Biochemist: The target is anhydro-N-acetylmuramic acid kinase from Eubacteriales: MTKRLLIREITPDDVDALYRIYGDERVTRYIPGLQKDPEEERRLTKAYIESAYAFYGFGLWVVLERSTGRLIGRVGLTPRQMGDCCVLELGYVIDAGCWRQGYAAEACEAAIRYAREELDCGELNAFIRVGNTASIALAEKLGFRYFDRWEQDGFQFVWYVKDLCDTLYNME

The starting nanobody, numbered sequentially rather than by an antibody scheme, is: QLQLVESGGGLVQAGGSLRLSCTASGSVTAMGWFRQGPGKEREFVAVIIIFLGKTYYVDSVKGRFTISRDNAKNTLYLQMNSLKSEDTAVYYCAAPSLEDPYALYWGKGTRVTVSS

Structure prediction before any mutation:
């Protein structure tokens, strides 16, 4: 929970609200869309709950505006295999109608806090399609630093990393 | 195709102990134990998130069961102490698929029977 946001696990009942968000081409320009059939998306959501949430205790959550109860996006943490190691990826989607209000940053800060405080995770990663300048700018604002390029499934990504282990010692 | 092979089940008296093992044939990001008692649905028991070293347990086994892993052998363990009759179940090893985030791999199970 944040000042303006409630962040919780997705349920199958949330699926219909996601179609409003992902129906905007600005949202899906750099990320995959939903299944064409909402019933298939509900089935995948049930499968996600039973696999990711059940095993990790975290995942890609839904973001609701507290004042209205309206679902406005997703934010969360996903394990990602990178060759011989596994990293934790931060990802988000915010309703295009809610952009430029700091919601994405607020949601991501909550997920970062969870990773640092609940998971004791030493780093977070973001994989952002080249050309997605808004997401790149947000990652930099959140303290992620460019690390490398990454190609997957014919798409080019910029790989950003945030170190969660740095501690600002008080000079006392 | 990931394979999970359990062992270590058996008959034990209440208050006793058993150690279950599960060996994975390939890379995994997490592994866990589920169990299915007579006439019951399968339920979560314990999980380890391998790359974080974090563990989680269902409340009914906290303090009695310990999950651990030998990375060199790619083997998950469940140490079960202070066993109760309600722990009687088939215990299944499971892991999330790296290929399909919506799928799980399951072992065939190992039976644990706790007698009074």

Structural biologist: All the structures and outcomes we discuss are computed predictions, plausible but not checked by experiment.

Biochemist: What does the binder substitution E99D do in the first trial?

Structural biologist: It is predicted to be tolerated, with no real change. Neither acidic side chain makes a lasting contact with the target, so shortening it probably matters little. The starting design stays.

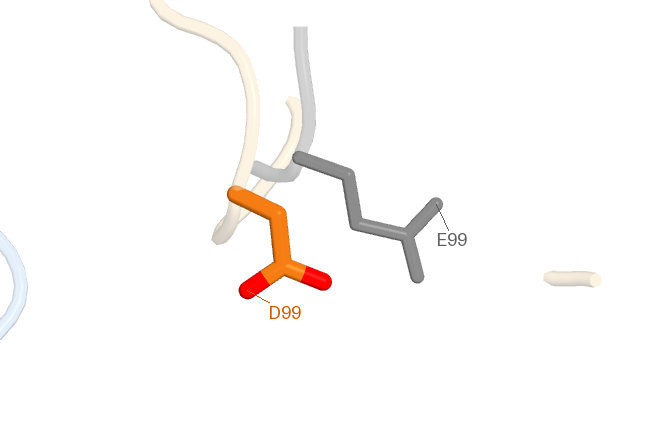
E99D, with the old side chain gray and the new one orange; target residues, otherwise blue, are too distant to be drawn. Throughout, dashed lines are the polar contacts of just the one model drawn; the text goes by what most predictions agree on, which may be fewer bonds.

Biochemist: What about T29I, L52I and K54R together?

Structural biologist: Predicted affinity rises, making this the best design so far. Binder I29 keeps target C86 but loses threonine's hydrogen bond to target Y56. Binder I52 leaves target F58 and only grazes L119 and C121. Binder R54 stays against target L119, trading a salt bridge with D120 for a hydrogen bond to the E118 backbone. These contacts don't readily explain the gain, and no single substitution can be credited.

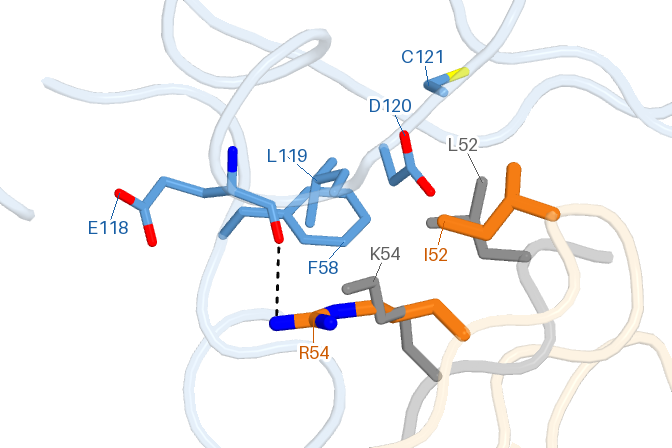
K54R and L52I, with target F58, E118, L119, D120 and C121.

Biochemist: With those carried forward, how does I49V fare?

Structural biologist: It is a predicted loss. Isoleucine reaches target Y56 and F58, while valine reaches only Y56, and binder F51 loses target V87. Binder I29 and A30 gain contact with target Y56, but apparently that cannot make up for the shorter hydrophobic reach. I49 stays.

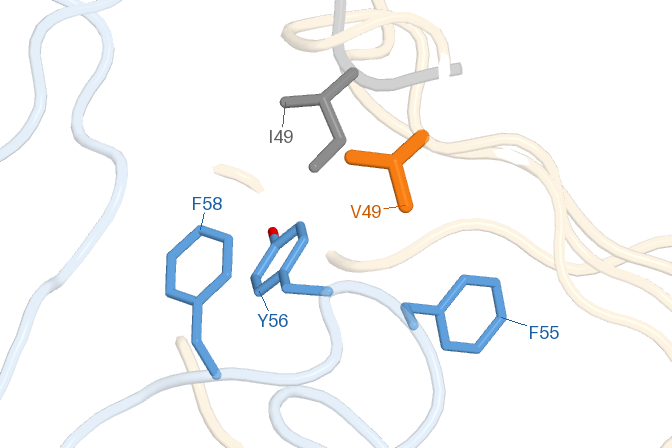
I49V, with target F55, Y56 and F58.

Biochemist: And G32P, F51I and L104I?

Structural biologist: That set is predicted to be severely damaging and is dropped. Beforehand, binder F51 lies against target P79, C86, V87 and L88, binder L104 meets target S51 and F55, and binder G32 skims that same F55. Afterwards the nanobody cannot be placed reliably, so there are no new contacts to interpret.

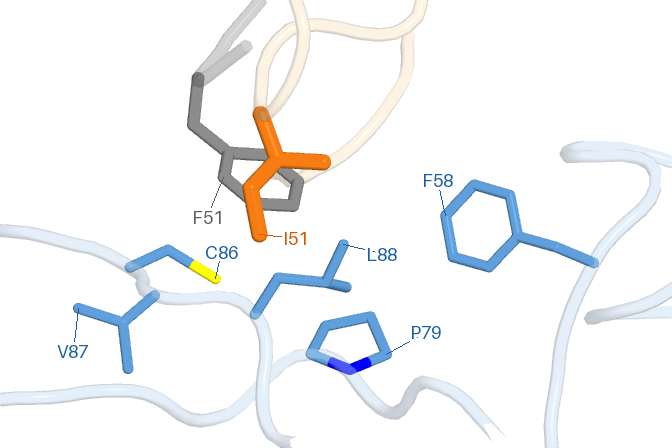
F51I, with target F58, P79, C86, V87 and L88.

Biochemist: What comes of I29V, A94L and A103G?

Structural biologist: Predicted affinity falls, so none is kept. Binder position 29 still meets target C86, 94 still meets target F55, and 103 still brushes target S51. With the partners unchanged, the contacts leave the loss unexplained.

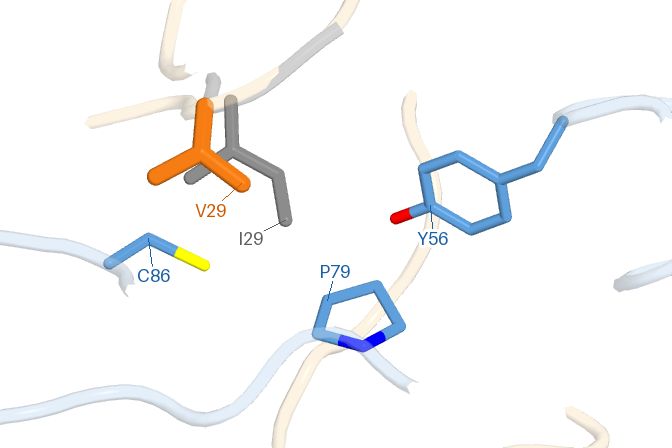
I29V, with target Y56, P79 and C86.

Biochemist: How about L104Q alone?

Structural biologist: It is computed to be unfavorable, and leucine stays. Glutamine keeps target F55 but loses S51. Among other shifts, the backbone hydrogen bond to target S51 passes from binder P101 to A103, and binder I49 loses target F58. A polar amide probably suits this aromatic surface less well than leucine does.

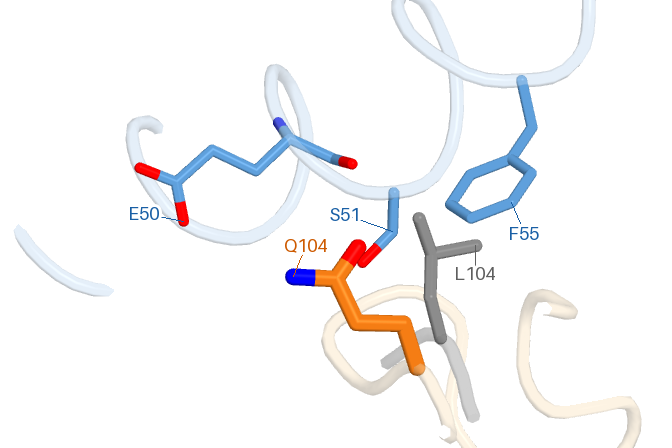
L104Q, with target E50, S51 and F55.

Biochemist: What happens with F51M, A94M and P96V?

Structural biologist: A large predicted loss rules them out. Binder A94 and P96 originally sit against target F55, with P96 also meeting target Y56, while binder F51 covers the strands around target C86. The variant has no dependable modelled arrangement. Crowding near F55 is conceivable, but the substitutions cannot be separated.

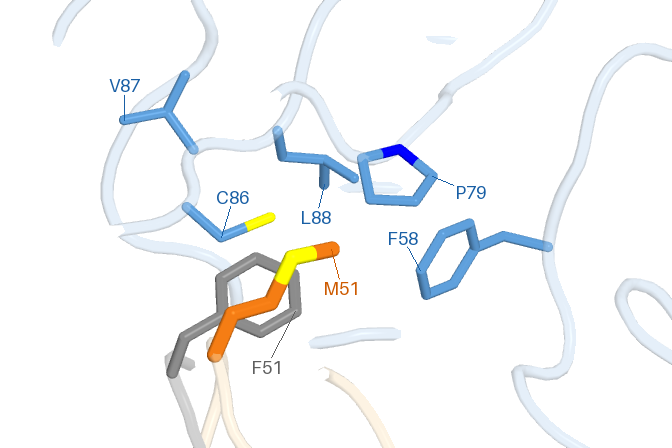
F51M, with target F58, P79, C86, V87 and L88.

Biochemist: And F51Y, Y56L and Y102V, all on the binder?

Structural biologist: They are computed to be strongly unfavorable and are discarded. Besides altering F51, they remove the ring of binder Y102, which meets target L44, A47 and Y48, and that of binder Y56, which grazes the target's own Y56. The resulting complex is too uncertain to show why it suffers.

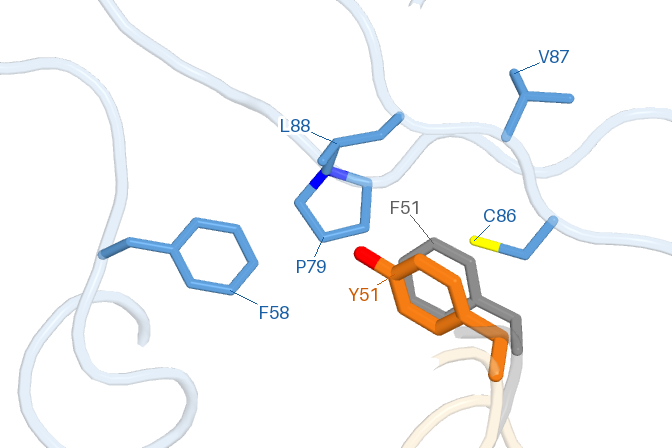
F51Y, with target F58, P79, C86, V87 and L88.

Biochemist: What does P96A do?

Structural biologist: It is predicted to be advantageous and joins the best design so far. Alanine only brushes target F55 and Y56, where proline sat snugly. However, binder L98 gains target D84 and C86, and the backbone hydrogen bond of binder P101 moves from target S51 to Y56. Removing proline's constraint may let the loop settle better, even though binder I49 loses target F58 and binder Y102 loses target L44.

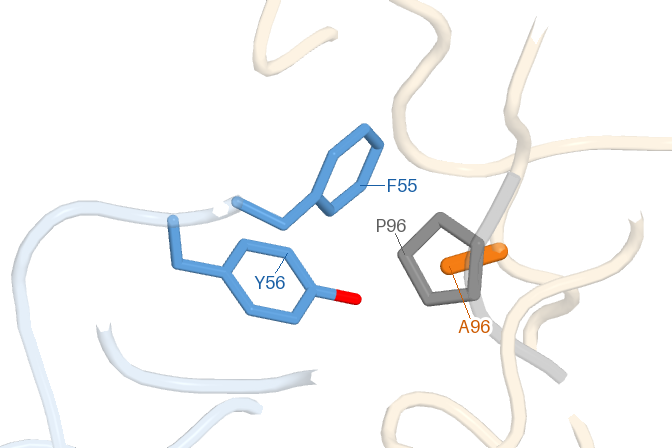
P96A, with target F55 and Y56.

Biochemist: From there, what about F51V, A95G and P101M?

Structural biologist: Predicted affinity falls sharply, and the set is rejected. Binder V51 keeps target C86 and V87 but loses P79 and L88, and binder R54 loses target E118 and L119. Binder M101 adds target R80, Q81 and C86, while binder position 95 remains marginal. Valine may be too small to replace the ring, though this trial doesn't isolate it.

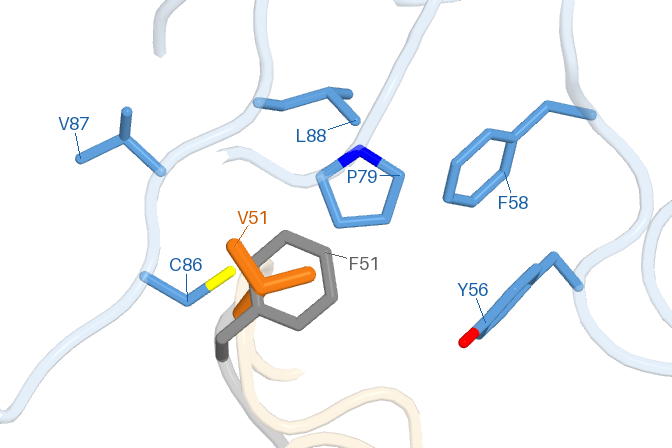
F51V, with target Y56, F58, P79, C86, V87 and L88.

Biochemist: And A95G by itself?

Structural biologist: It is computed to be neutral and isn't adopted. Either residue merely skims target F55. That points to F51V, P101M or the combination as the source of the previous loss.

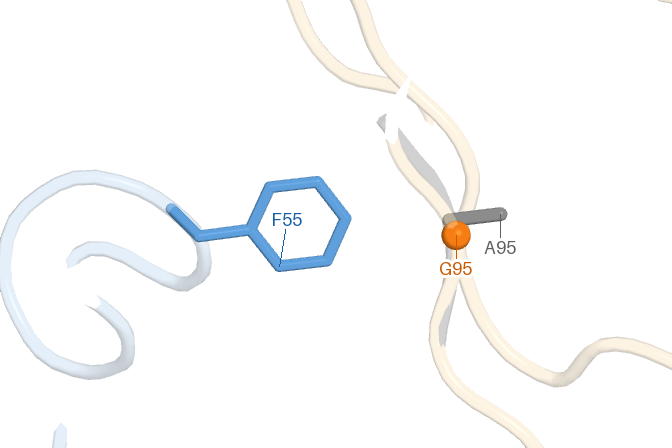
A95G, with target F55.

Biochemist: How does A30G turn out?

Structural biologist: Predicted affinity holds about level, so A30 stays. Losing the methyl group loosens contact with target F55, but binder A96 closes in on that ring, perhaps compensating.

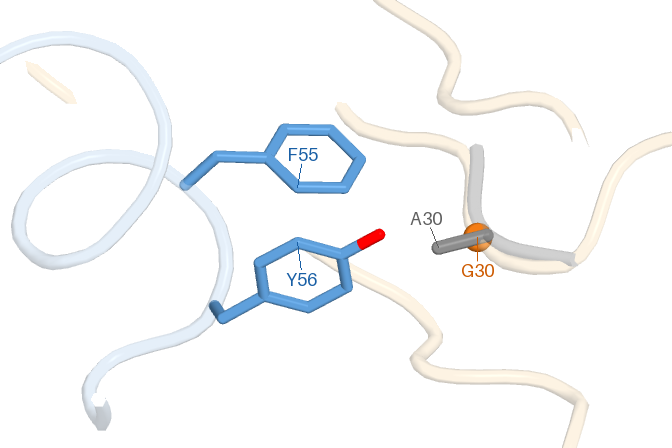
A30G, with target F55 and Y56.

Biochemist: What about L98R?

Structural biologist: It is predicted to be tolerated, without a gain, and leucine remains. Arginine keeps target Q81, D84 and C85, loses C86, and hydrogen-bonds to the backbone of target G83 and D84. The new bonds may only repay the lost packing and the cost of shedding water.

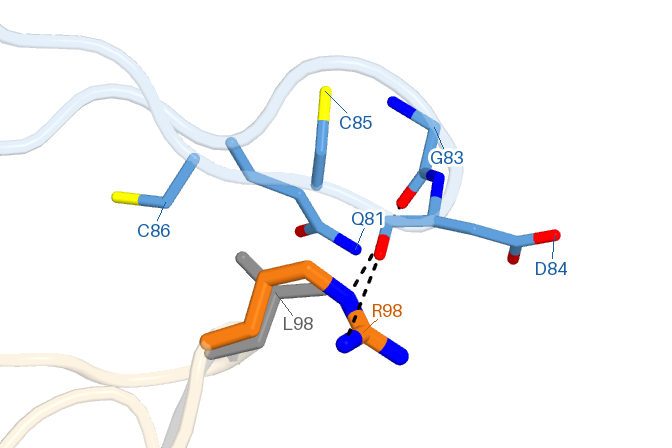
L98R, with target Q81, G83, D84, C85 and C86.

Biochemist: What follows from R54K, A96P and Y102L?

Structural biologist: Together they are predicted to be damaging, and the set is dropped. Binder K54 regains the salt bridge to target D120. Binder L102 meets target L44 and Y48 but lacks tyrosine's contacts with target A52, Y56 and P79. With proline back against target F55 and Y56, binder L98 loses target D84 and C86, and binder P101 loses its hydrogen bond. That undoes what P96A brought, so proline is a plausible but unproven cause.

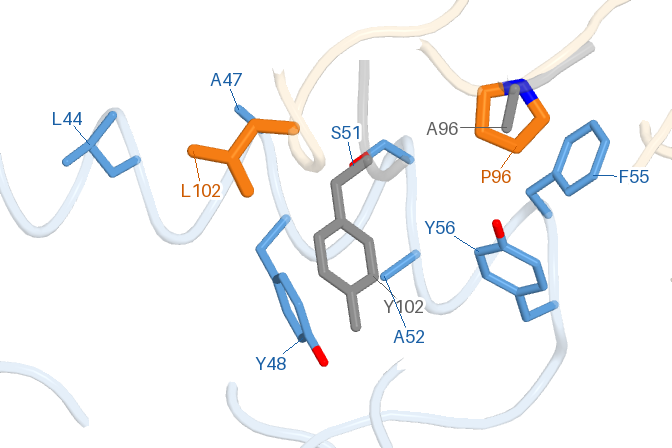
Y102L and A96P, with target L44, Y48, S51, A52, F55 and Y56.

Biochemist: And F51M, P101F and Y102M?

Structural biologist: This trial gives a predicted loss, so nothing carries forward. Binder M51 and F101 keep their predecessors' partners, and binder M102 loses only target P79. Flexible methionines may fit less firmly than rings, but the contacts explain little.

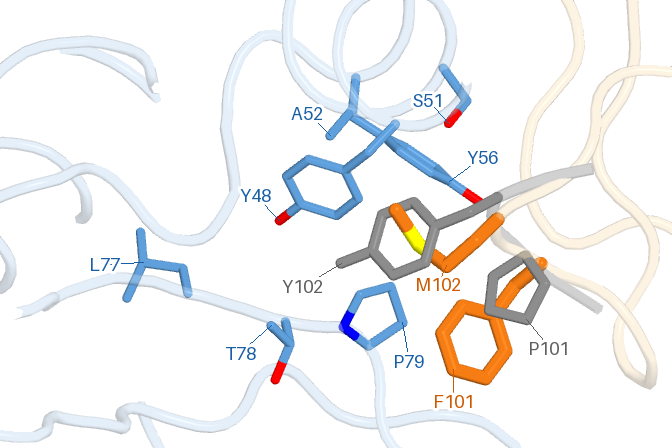
Y102M and P101F, with target Y48, S51, A52, Y56 and P79.

Biochemist: How do M31Q, I52L and A96P fare?

Structural biologist: They are computed to be unfavorable and are not kept. Binder position 31 still only grazes target F55, and binder position 52 swaps target L88 and C121 for F58. Proline again presses on target F55 and Y56 while binder L98 loses target Q81, D84 and C86, adding to the suspicion that it holds the loop away.

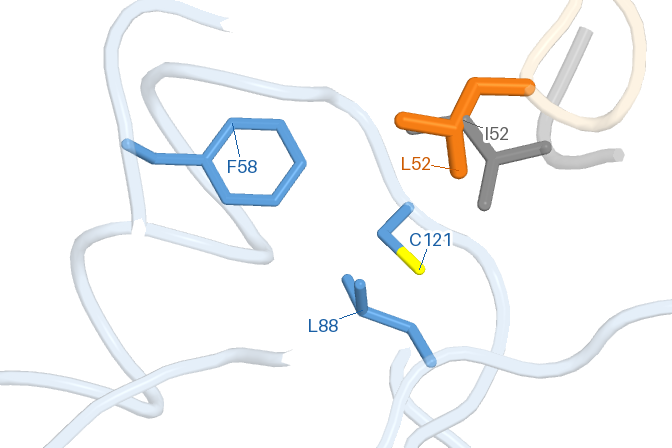
I52L, with target F58, L88 and C121.

Biochemist: What about Y102L alone?

Structural biologist: It is a predicted gain and is kept. Leucine preserves tyrosine's contacts with target Y48, A52, Y56 and P79, and the backbone hydrogen bond to S51. Elsewhere, binder F34 meets target E50, binder R42 forms a salt bridge with it, and binder F44 meets target A54. The smaller side chain may let the nanobody's framework approach the helix. Its earlier loss alongside R54K and A96P therefore probably reflects those companions.

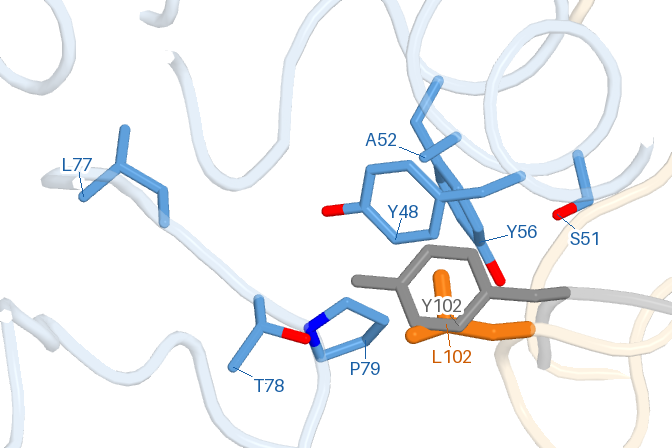
Y102L, with target Y48, S51, A52, Y56 and P79.

Biochemist: Which design is best overall?

Structural biologist: The one carrying T29I, L52I, K54R, P96A and Y102L, a large predicted gain over the start, with a confidently modelled interface: QLQLVESGGGLVQAGGSLRLSCTASGSVIAMGWFRQGPGKEREFVAVIIIFIGRTYYVDSVKGRFTISRDNAKNTLYLQMNSLKSEDTAVYYCAAASLEDPLALYWGKGTRVTVSS

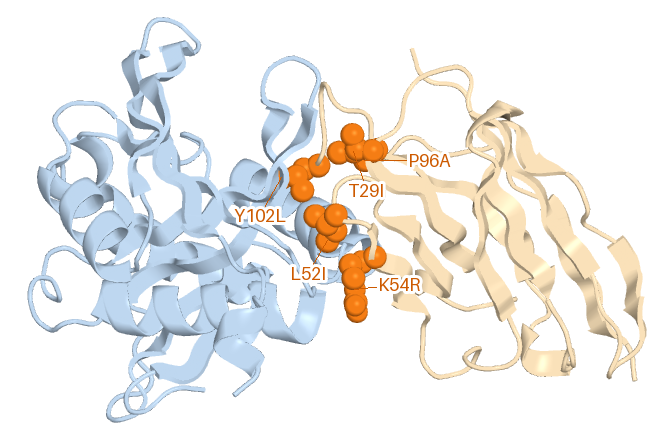
The final complex, with the target pale blue, the binder pale orange and side chains that differ from the start as orange spheres.

Biochemist: So what does this target want from a binder?

Structural biologist: The predictions favor hydrophobic cover for target F55 and Y56, supplied by binder A30, F34, F44, V47, I49, A94 and L104. They prefer isoleucine to valine at 49 and leucine to glutamine at 104. In the binder's long loop, they favor alanine over proline at 96 and leucine over tyrosine at 102, with L98 reaching target C86 and its neighbors. Binder R42 and R54 add polar links to target E50 and the backbone around E118, though extra hydrogen bonds alone, as with L98R, need not raise predicted affinity.

They also favor keeping phenylalanine at binder position 51, against target P79, C86, V87 and L88. Every trial replacing it is a predicted loss, although each includes other substitutions. The changes to avoid, on these predictions, are replacing that ring, shortening I49, making position 104 polar and restoring proline at 96.